Student: The target is the LasR-specific antiactivator QslA domain-containing protein from Pseudomonas.

Target sequence: MTRNHHHPGGAVPADGYLGEIPPADRQPGLALLWPAPVQPALDSGVREAERWLRAAPQGYLWTLFVYARQEQSSDLLRTAFEVGFLTRLQQGVGQMPLDGLAYRF

Starting minibinder: SAQAQLLKVLGISIKPLIHILLELSEEDAEFFDSEFDDFAEFVDENPDDLEKVRKRFDKVLNKAIPRAIKLEKKAKKAAKKAKQ

In silico complex, binder last:
């Protein structure tokens, strides 16, 4: 890393607010530019996915996803929530014990 | 747009999550695969129209997620009975 990224000293582009999801479960994070500030919605999605990951043997993933995404106040914030949730879930699914997933095919 | 491409990637990502987490018949697997592949093609055809892409994603989710919820409940009931 170091300073392989250059900051030209200018403002962030007009349609580019940085939104980040940190690395987790030995999987890389995600960074993307958004048309408006969405970091709280991204973080909320990550937290809800982590809640499911901690309760996976007893939790219902898709019911949680449906209810939690409905709490976002705009289409853009809902998209950011979905990005956070699904990214964090993908980071964690590769670490789940396969012998514990009795309903997998 | 970057957001439309992100929704495409997320739609593609939902497919393997459903396959990993749920026991799917061939019919259900084809349903989920078709819906999310069609969505990805829709994004390729409308790369700069986030409103259209967002609306189409919602349609796909409204169709796919209720089926995924039903299958998840069935799988968890079957897993509990197998432990008894």
């Amino acid at each position: 890393m170091t300073r392989n990224h250059h900051h030209p000293g200018g403002a962030v582009p007009a349609d580019g607010y940085l939104g980040e999801i940190p690395p987790a479960d030995r999987q890389p994070g995600l960074a993307l530019l958004w048309p408006a500030p969405v970091q709280p919605a991204l973080d909320s999605g990550v937290r809800e996915a982590e809640r499911w990951l901690r309760a996976a043997p007893q939790g219902y993933l898709w019911t949680l996803f449906v209810y939690a995404r409905q709490e976002q106040s705009s289409d853009l914030l809902r998209t950011a929530f979905e990005v956070g949730f699904l990214t964090r879930l993908q980071q964690g699914v590769g670490q789940m014990p396969l012998d514990g997933l009795a309903y997998r095919f | 747009s970057a957001q439309a491409q992100l929704l495409k990637v997320l739609g593609i990502s939902i497919k393997p999550l459903i396959h990993i987490l749920l026991e799917l018949s061939e019919e259900d697997a084809e349903f989920f695969d078709s819906e999310f592949d069609d969505f990805a093609e829709f994004v390729d055809e409308n790369p700069d129209d986030l409103e259209k892409v967002r609306k189409r994603f919602d349609k796909v989710l409204n169709k796919a997620i209720p089926r995924a919820i039903k299958l998840e409940k069935k799988a968890k009931k079957a897993a509990k009975k197998a432990k008894q």

Tutor: All structures and binding outcomes here are computed predictions, not assay measurements.

Student: Can you tell me whether the binder mutation Q3M improves or worsens binding to the target?

Tutor: It is predicted to improve it. In the binder's first helix, Q3 hydrogen-bonds to the backbone of target L33 and touches P35. Methionine instead reaches target W34, L76 and T79, while binder L7 loses T79. A long, flexible side chain seems to suit this largely nonpolar patch. This variant becomes the reference, the design to beat.

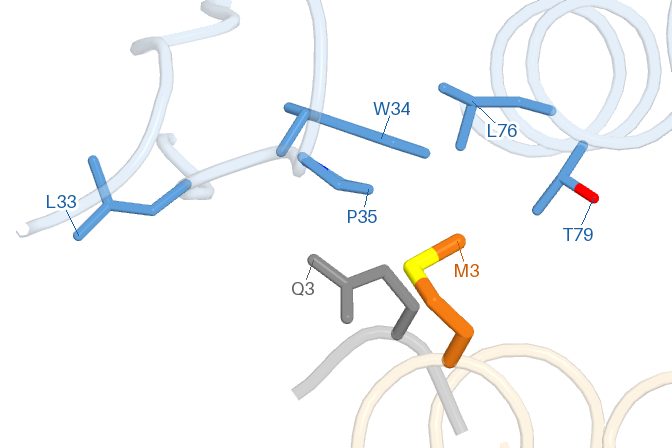
Q3M near target W34, P35, L76 and T79, with the old side chain gray, the new one orange and target residues blue. Dashes in these pictures mark polar contacts in a single prediction; the description keeps to bonds found in a majority of the models.

Student: How would L61Q change the interaction?

Tutor: It would weaken it greatly, the prediction says. Binder L61, in the third helix, rests against target R69. Glutamine hydrogen-bonds to that arginine, but binder D58 loses its salt bridge to it, and binder R54 leaves target D75. The new bond may come at the expense of the surrounding charged network. We keep leucine.

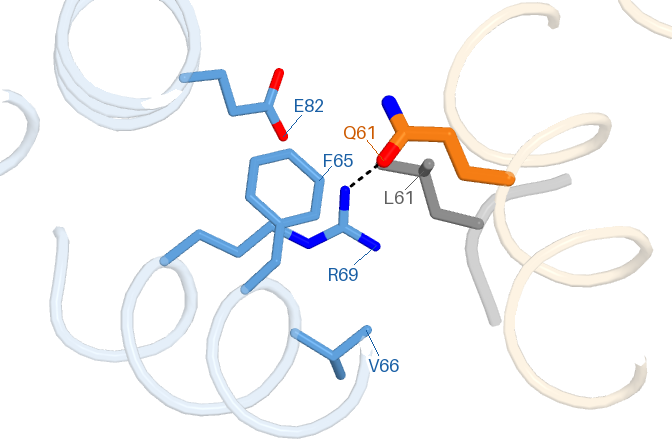
L61Q beside target F65, V66, R69 and E82.

Student: Classify the effect of I65L on affinity: enhancing, neutral or detrimental?

Tutor: Enhancing, as modelled. Isoleucine in this third-helix position contacts target V66, whereas leucine also reaches W62 and F65. Branching farther from the backbone probably fits it better against those rings. The reference now carries Q3M+I65L.

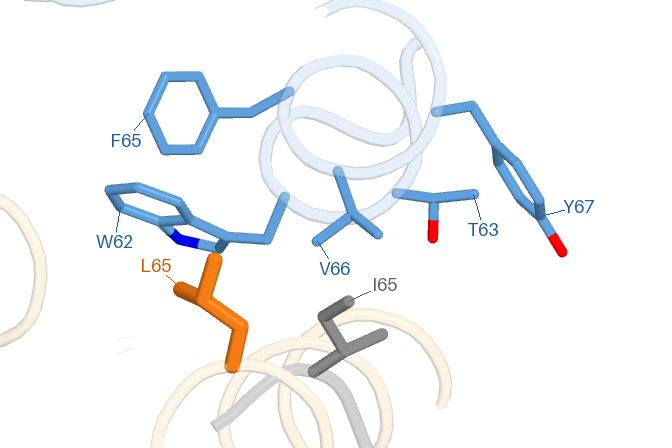
I65L among target W62, F65 and V66.

Student: Does E72R improve or worsen binding?

Tutor: It worsens predicted binding sharply. Binder E72 lies against target Y60 and L61 and hydrogen-bonds to the backbone of target L61 and W62. Arginine finds no lasting partner, and binder L17 and I18 lose target W62. A carboxylate can accept hydrogen bonds from backbone NH groups and arginine cannot, which likely explains the loss. Glutamate stays.

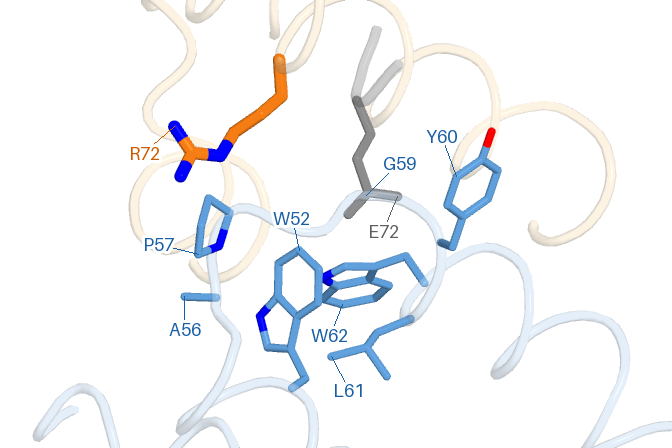
E72R near target Y60, L61 and W62.

Student: What would M3N do to the interaction?

Tutor: It is expected to weaken it. The reference's M3 sits against target W34, while asparagine only grazes W34 and P35. It is probably too short to cover the patch, so we retain methionine.

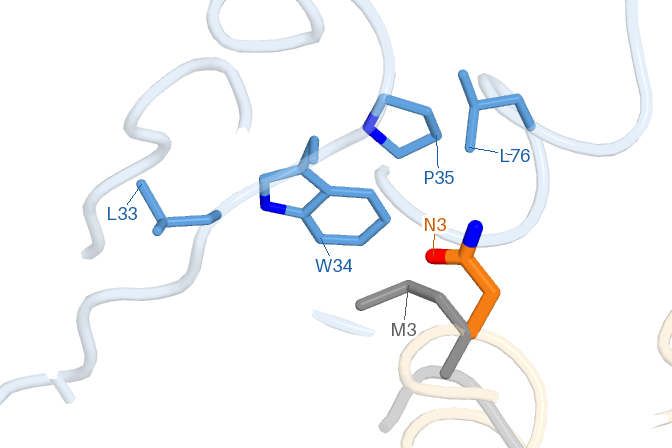
M3N next to target W34 and P35.

Student: Is S13M enhancing, neutral or detrimental?

Tutor: Enhancing, by prediction. Serine in the binder's first helix hydrogen-bonds to target Q90. Methionine trades that bond for contact along target L86, T87 and Q90. The extra buried surface seems to outweigh both the lost bond and a few lost contacts, such as binder L21 with target W52. The reference becomes Q3M+S13M+I65L.

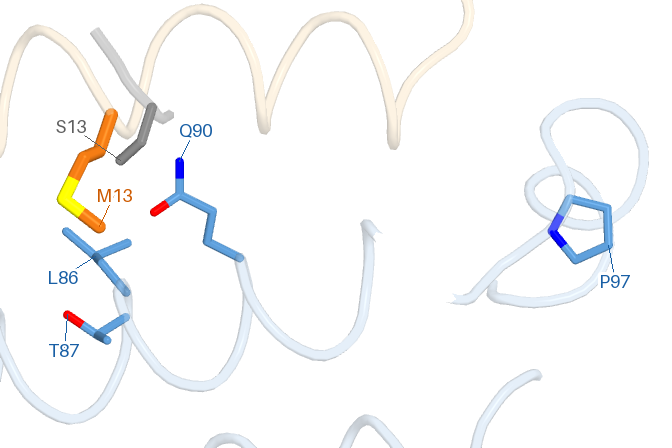
S13M alongside target L86, T87 and Q90.

Student: Does I20F help or hurt binding?

Tutor: Neither; the prediction looks neutral. Binder I20 touches target V93. Phenylalanine meets target L98 instead, and its backbone hydrogen-bonds to that of target A102. This appears to be an even trade, and the reference stands.

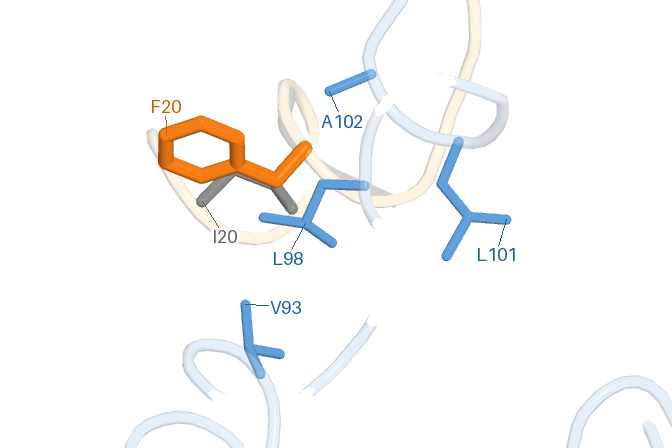
I20F near target V93, L98 and A102.

Student: How would R54Q change things?

Tutor: It would weaken modelled binding by a wide margin. From the binder's third helix, R54 forms a salt bridge with target E82, hydrogen-bonds to T79 and leans on D75, despite the positive target residues R69 and R78 nearby. Glutamine keeps only the T79 bond, which suggests that this bond alone is insufficient. Arginine remains.

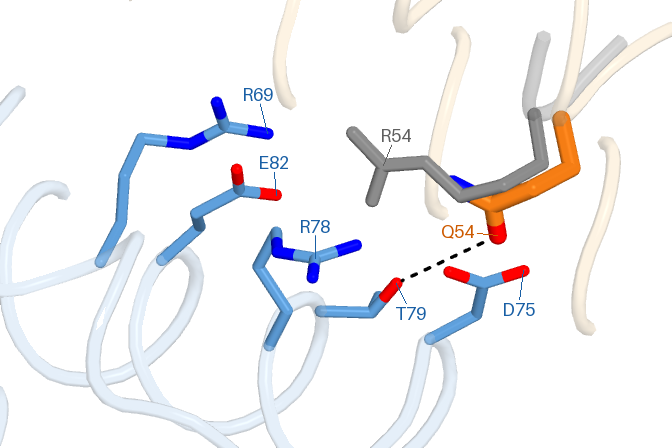
R54Q amid target R69, D75, R78, T79 and E82.

Student: How do you classify L7Q?

Tutor: Detrimental to predicted affinity. Leucine and glutamine both just brush target T79 and E82, so their own contacts explain little. Binder R54 does lose its salt bridge to E82, hinting that L7 helps position it. We leave L7 alone.

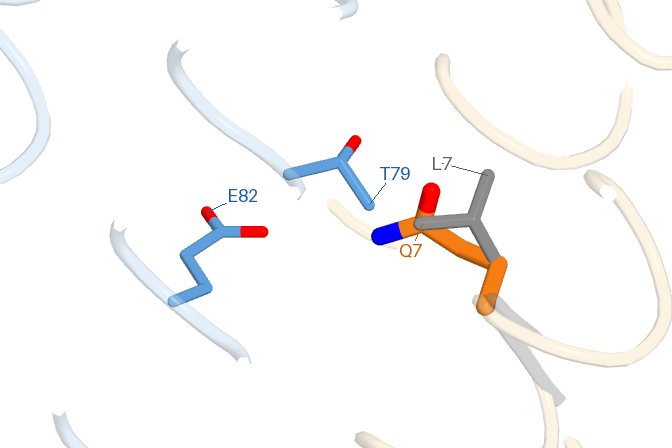
L7Q near target T79 and E82.

Student: Is binding better or worse with R54K?

Tutor: Much worse, as computed. Lysine preserves the charge but holds only the contact with target D75, losing T79 and E82. Binder D58 also loses its salt bridge to target R78. Arginine's reach and broad hydrogen-bonding tip seem to matter beyond its charge, so it stays.

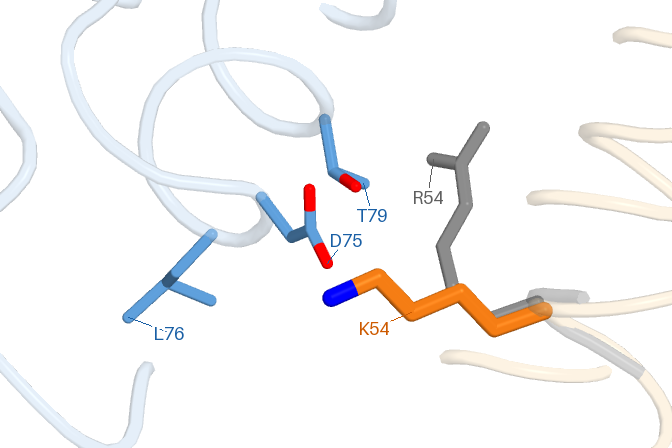
R54K near target D75, L76 and T79, with the old binder overlaid on the new pose.

Student: How would L61F affect the interaction?

Tutor: It would weaken it considerably in the prediction. In the current reference, binder L61 makes only glancing contact with target R69 and E82. Phenylalanine presses against target F65 and R69, but binder R54 leaves target D75, as it does with L61Q. Both replacements may disturb the charged cluster, so leucine is kept.

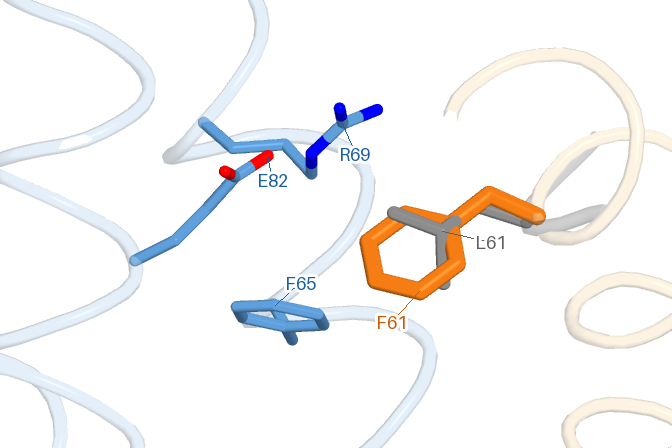
L61F beside target F65, R69 and E82.

Student: Would you call A75Y enhancing, neutral or detrimental?

Tutor: Neutral, as modelled. Binder A75, in the third helix, has no consistent contact with the target. Tyrosine reaches F105 at the target's very end, which may be too mobile to offer much. The reference is unchanged.

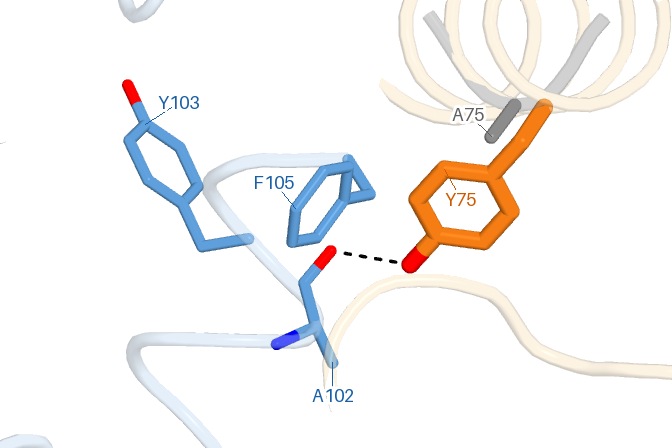
A75Y near target A102, Y103 and F105.

Student: Does L6D improve or worsen binding?

Tutor: It is predicted to worsen it. Binder L6 nestles among target L32, W34 and V83. Aspartate abandons them, touching target L101 and forming a salt bridge with R104. That pairing apparently cannot repay the lost hydrophobic contact, and we keep leucine.

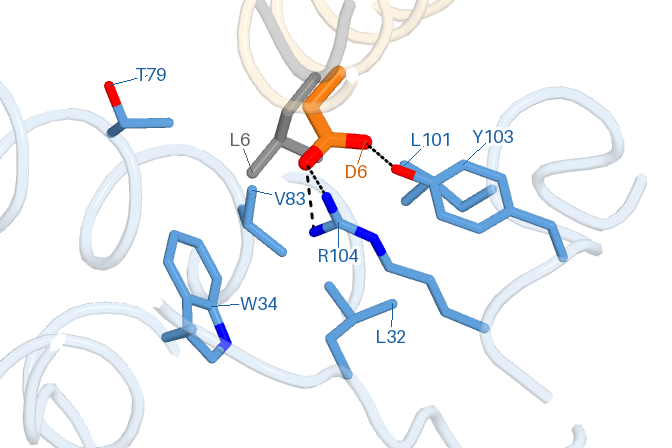
L6D with target L32, W34, V83, L101 and R104.

Student: What would L10Y do?

Tutor: It would weaken computed binding severely. Binder L10 fits against target E82, V83 and L86. Tyrosine keeps V83 and L86 but loses E82, and the binder settles into a different position. The ring is probably too bulky here, so L10 remains.

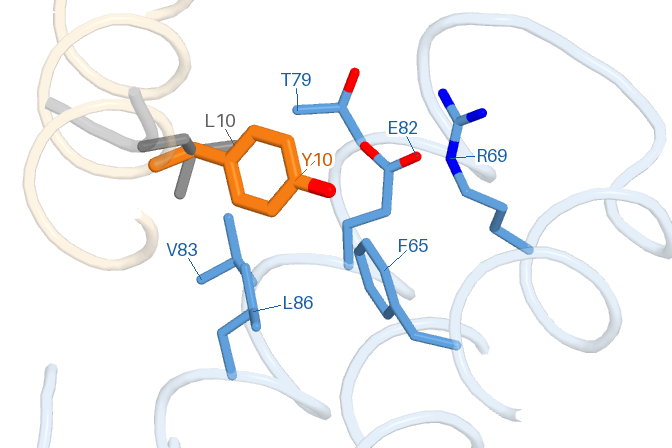
L10Y against target E82, V83 and L86.

Student: How would you classify the reversion M3Q?

Tutor: Neutral, by prediction. Methionine touches target W34, P35, L76 and T79. Glutamine keeps only P35, while binder I20 gains target Q95. The contacts don't explain the tie, but methionine's earlier advantage may depend on the rest of the binder. The reference keeps M3.

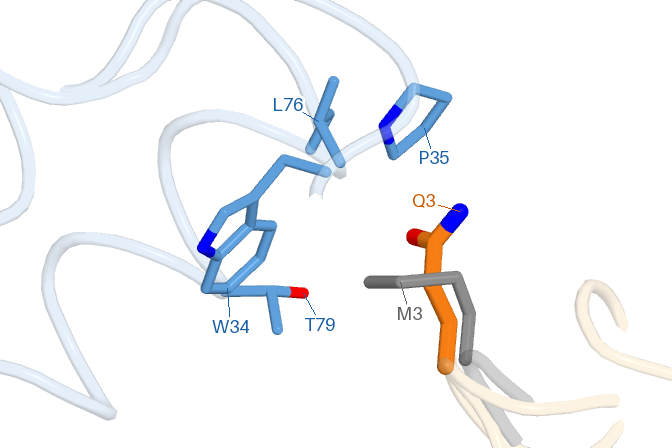
M3Q near target W34, P35, L76 and T79.

Student: Does R54M improve or worsen binding?

Tutor: It worsens predicted binding, though less than glutamine or lysine there. Methionine lies against target L76 and T79, giving up the T79 hydrogen bond and the E82 salt bridge, and binder L6 loses target W34. Nonpolar contact may partly compensate, but every replacement at 54 loses that bridge and falls short. Arginine stays.

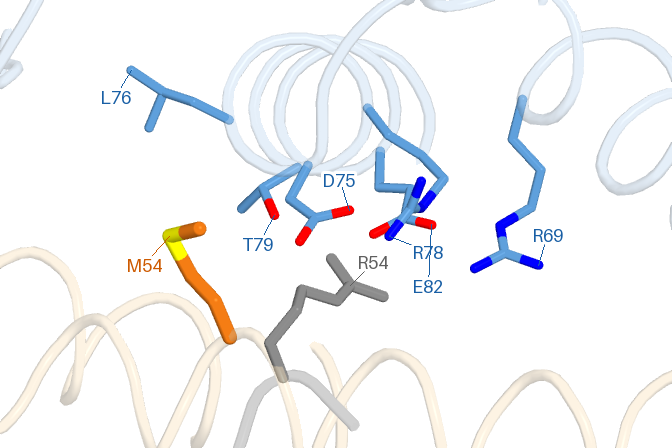
R54M among target D75, L76, T79 and E82.

Student: Which design is best overall?

Tutor: Q3M+S13M+I65L, which is predicted to bind far better than the start, with a confidently modelled interface.

Final sequence: SAMAQLLKVLGIMIKPLIHILLELSEEDAEFFDSEFDDFAEFVDENPDDLEKVRKRFDKVLNKALPRAIKLEKKAKKAAKKAKQ

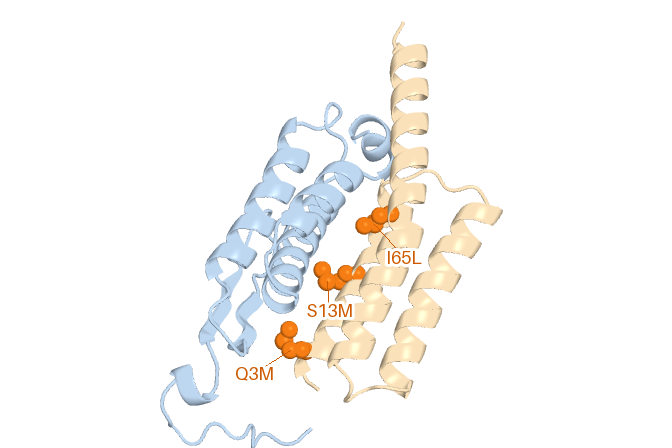
The final complex, with the target pale blue, the binder pale orange and the mutated side chains as orange spheres.

Student: What does this target want from a binder?

Tutor: The predictions favor a hydrophobic face on the first helix: L6 against target L32, W34 and V83, L10 against V83 and L86, and M13 along L86, T87 and Q90. Binder L17 and I18 cover target W62, though neither is varied here. Position 3 does better with methionine than with the shorter asparagine, and glutamine also serves in the final design.

On the third helix, they favor L65 against target W62, F65 and V66, with precise polar partners on either side. Binder E72 bonds to the backbone of target L61 and W62, R54 engages target T79 and E82, and D58 pairs with target R69 and R78. Leucines at binder positions 7 and 61 seem to support that charged cluster.

They disfavor aspartate at 6, glutamine at 7 or 61, aromatic rings at 10 or 61, charge reversal at 72 and replacing R54, even with lysine. Aromatic rings at 20 or 75 add new contacts but no predicted gain.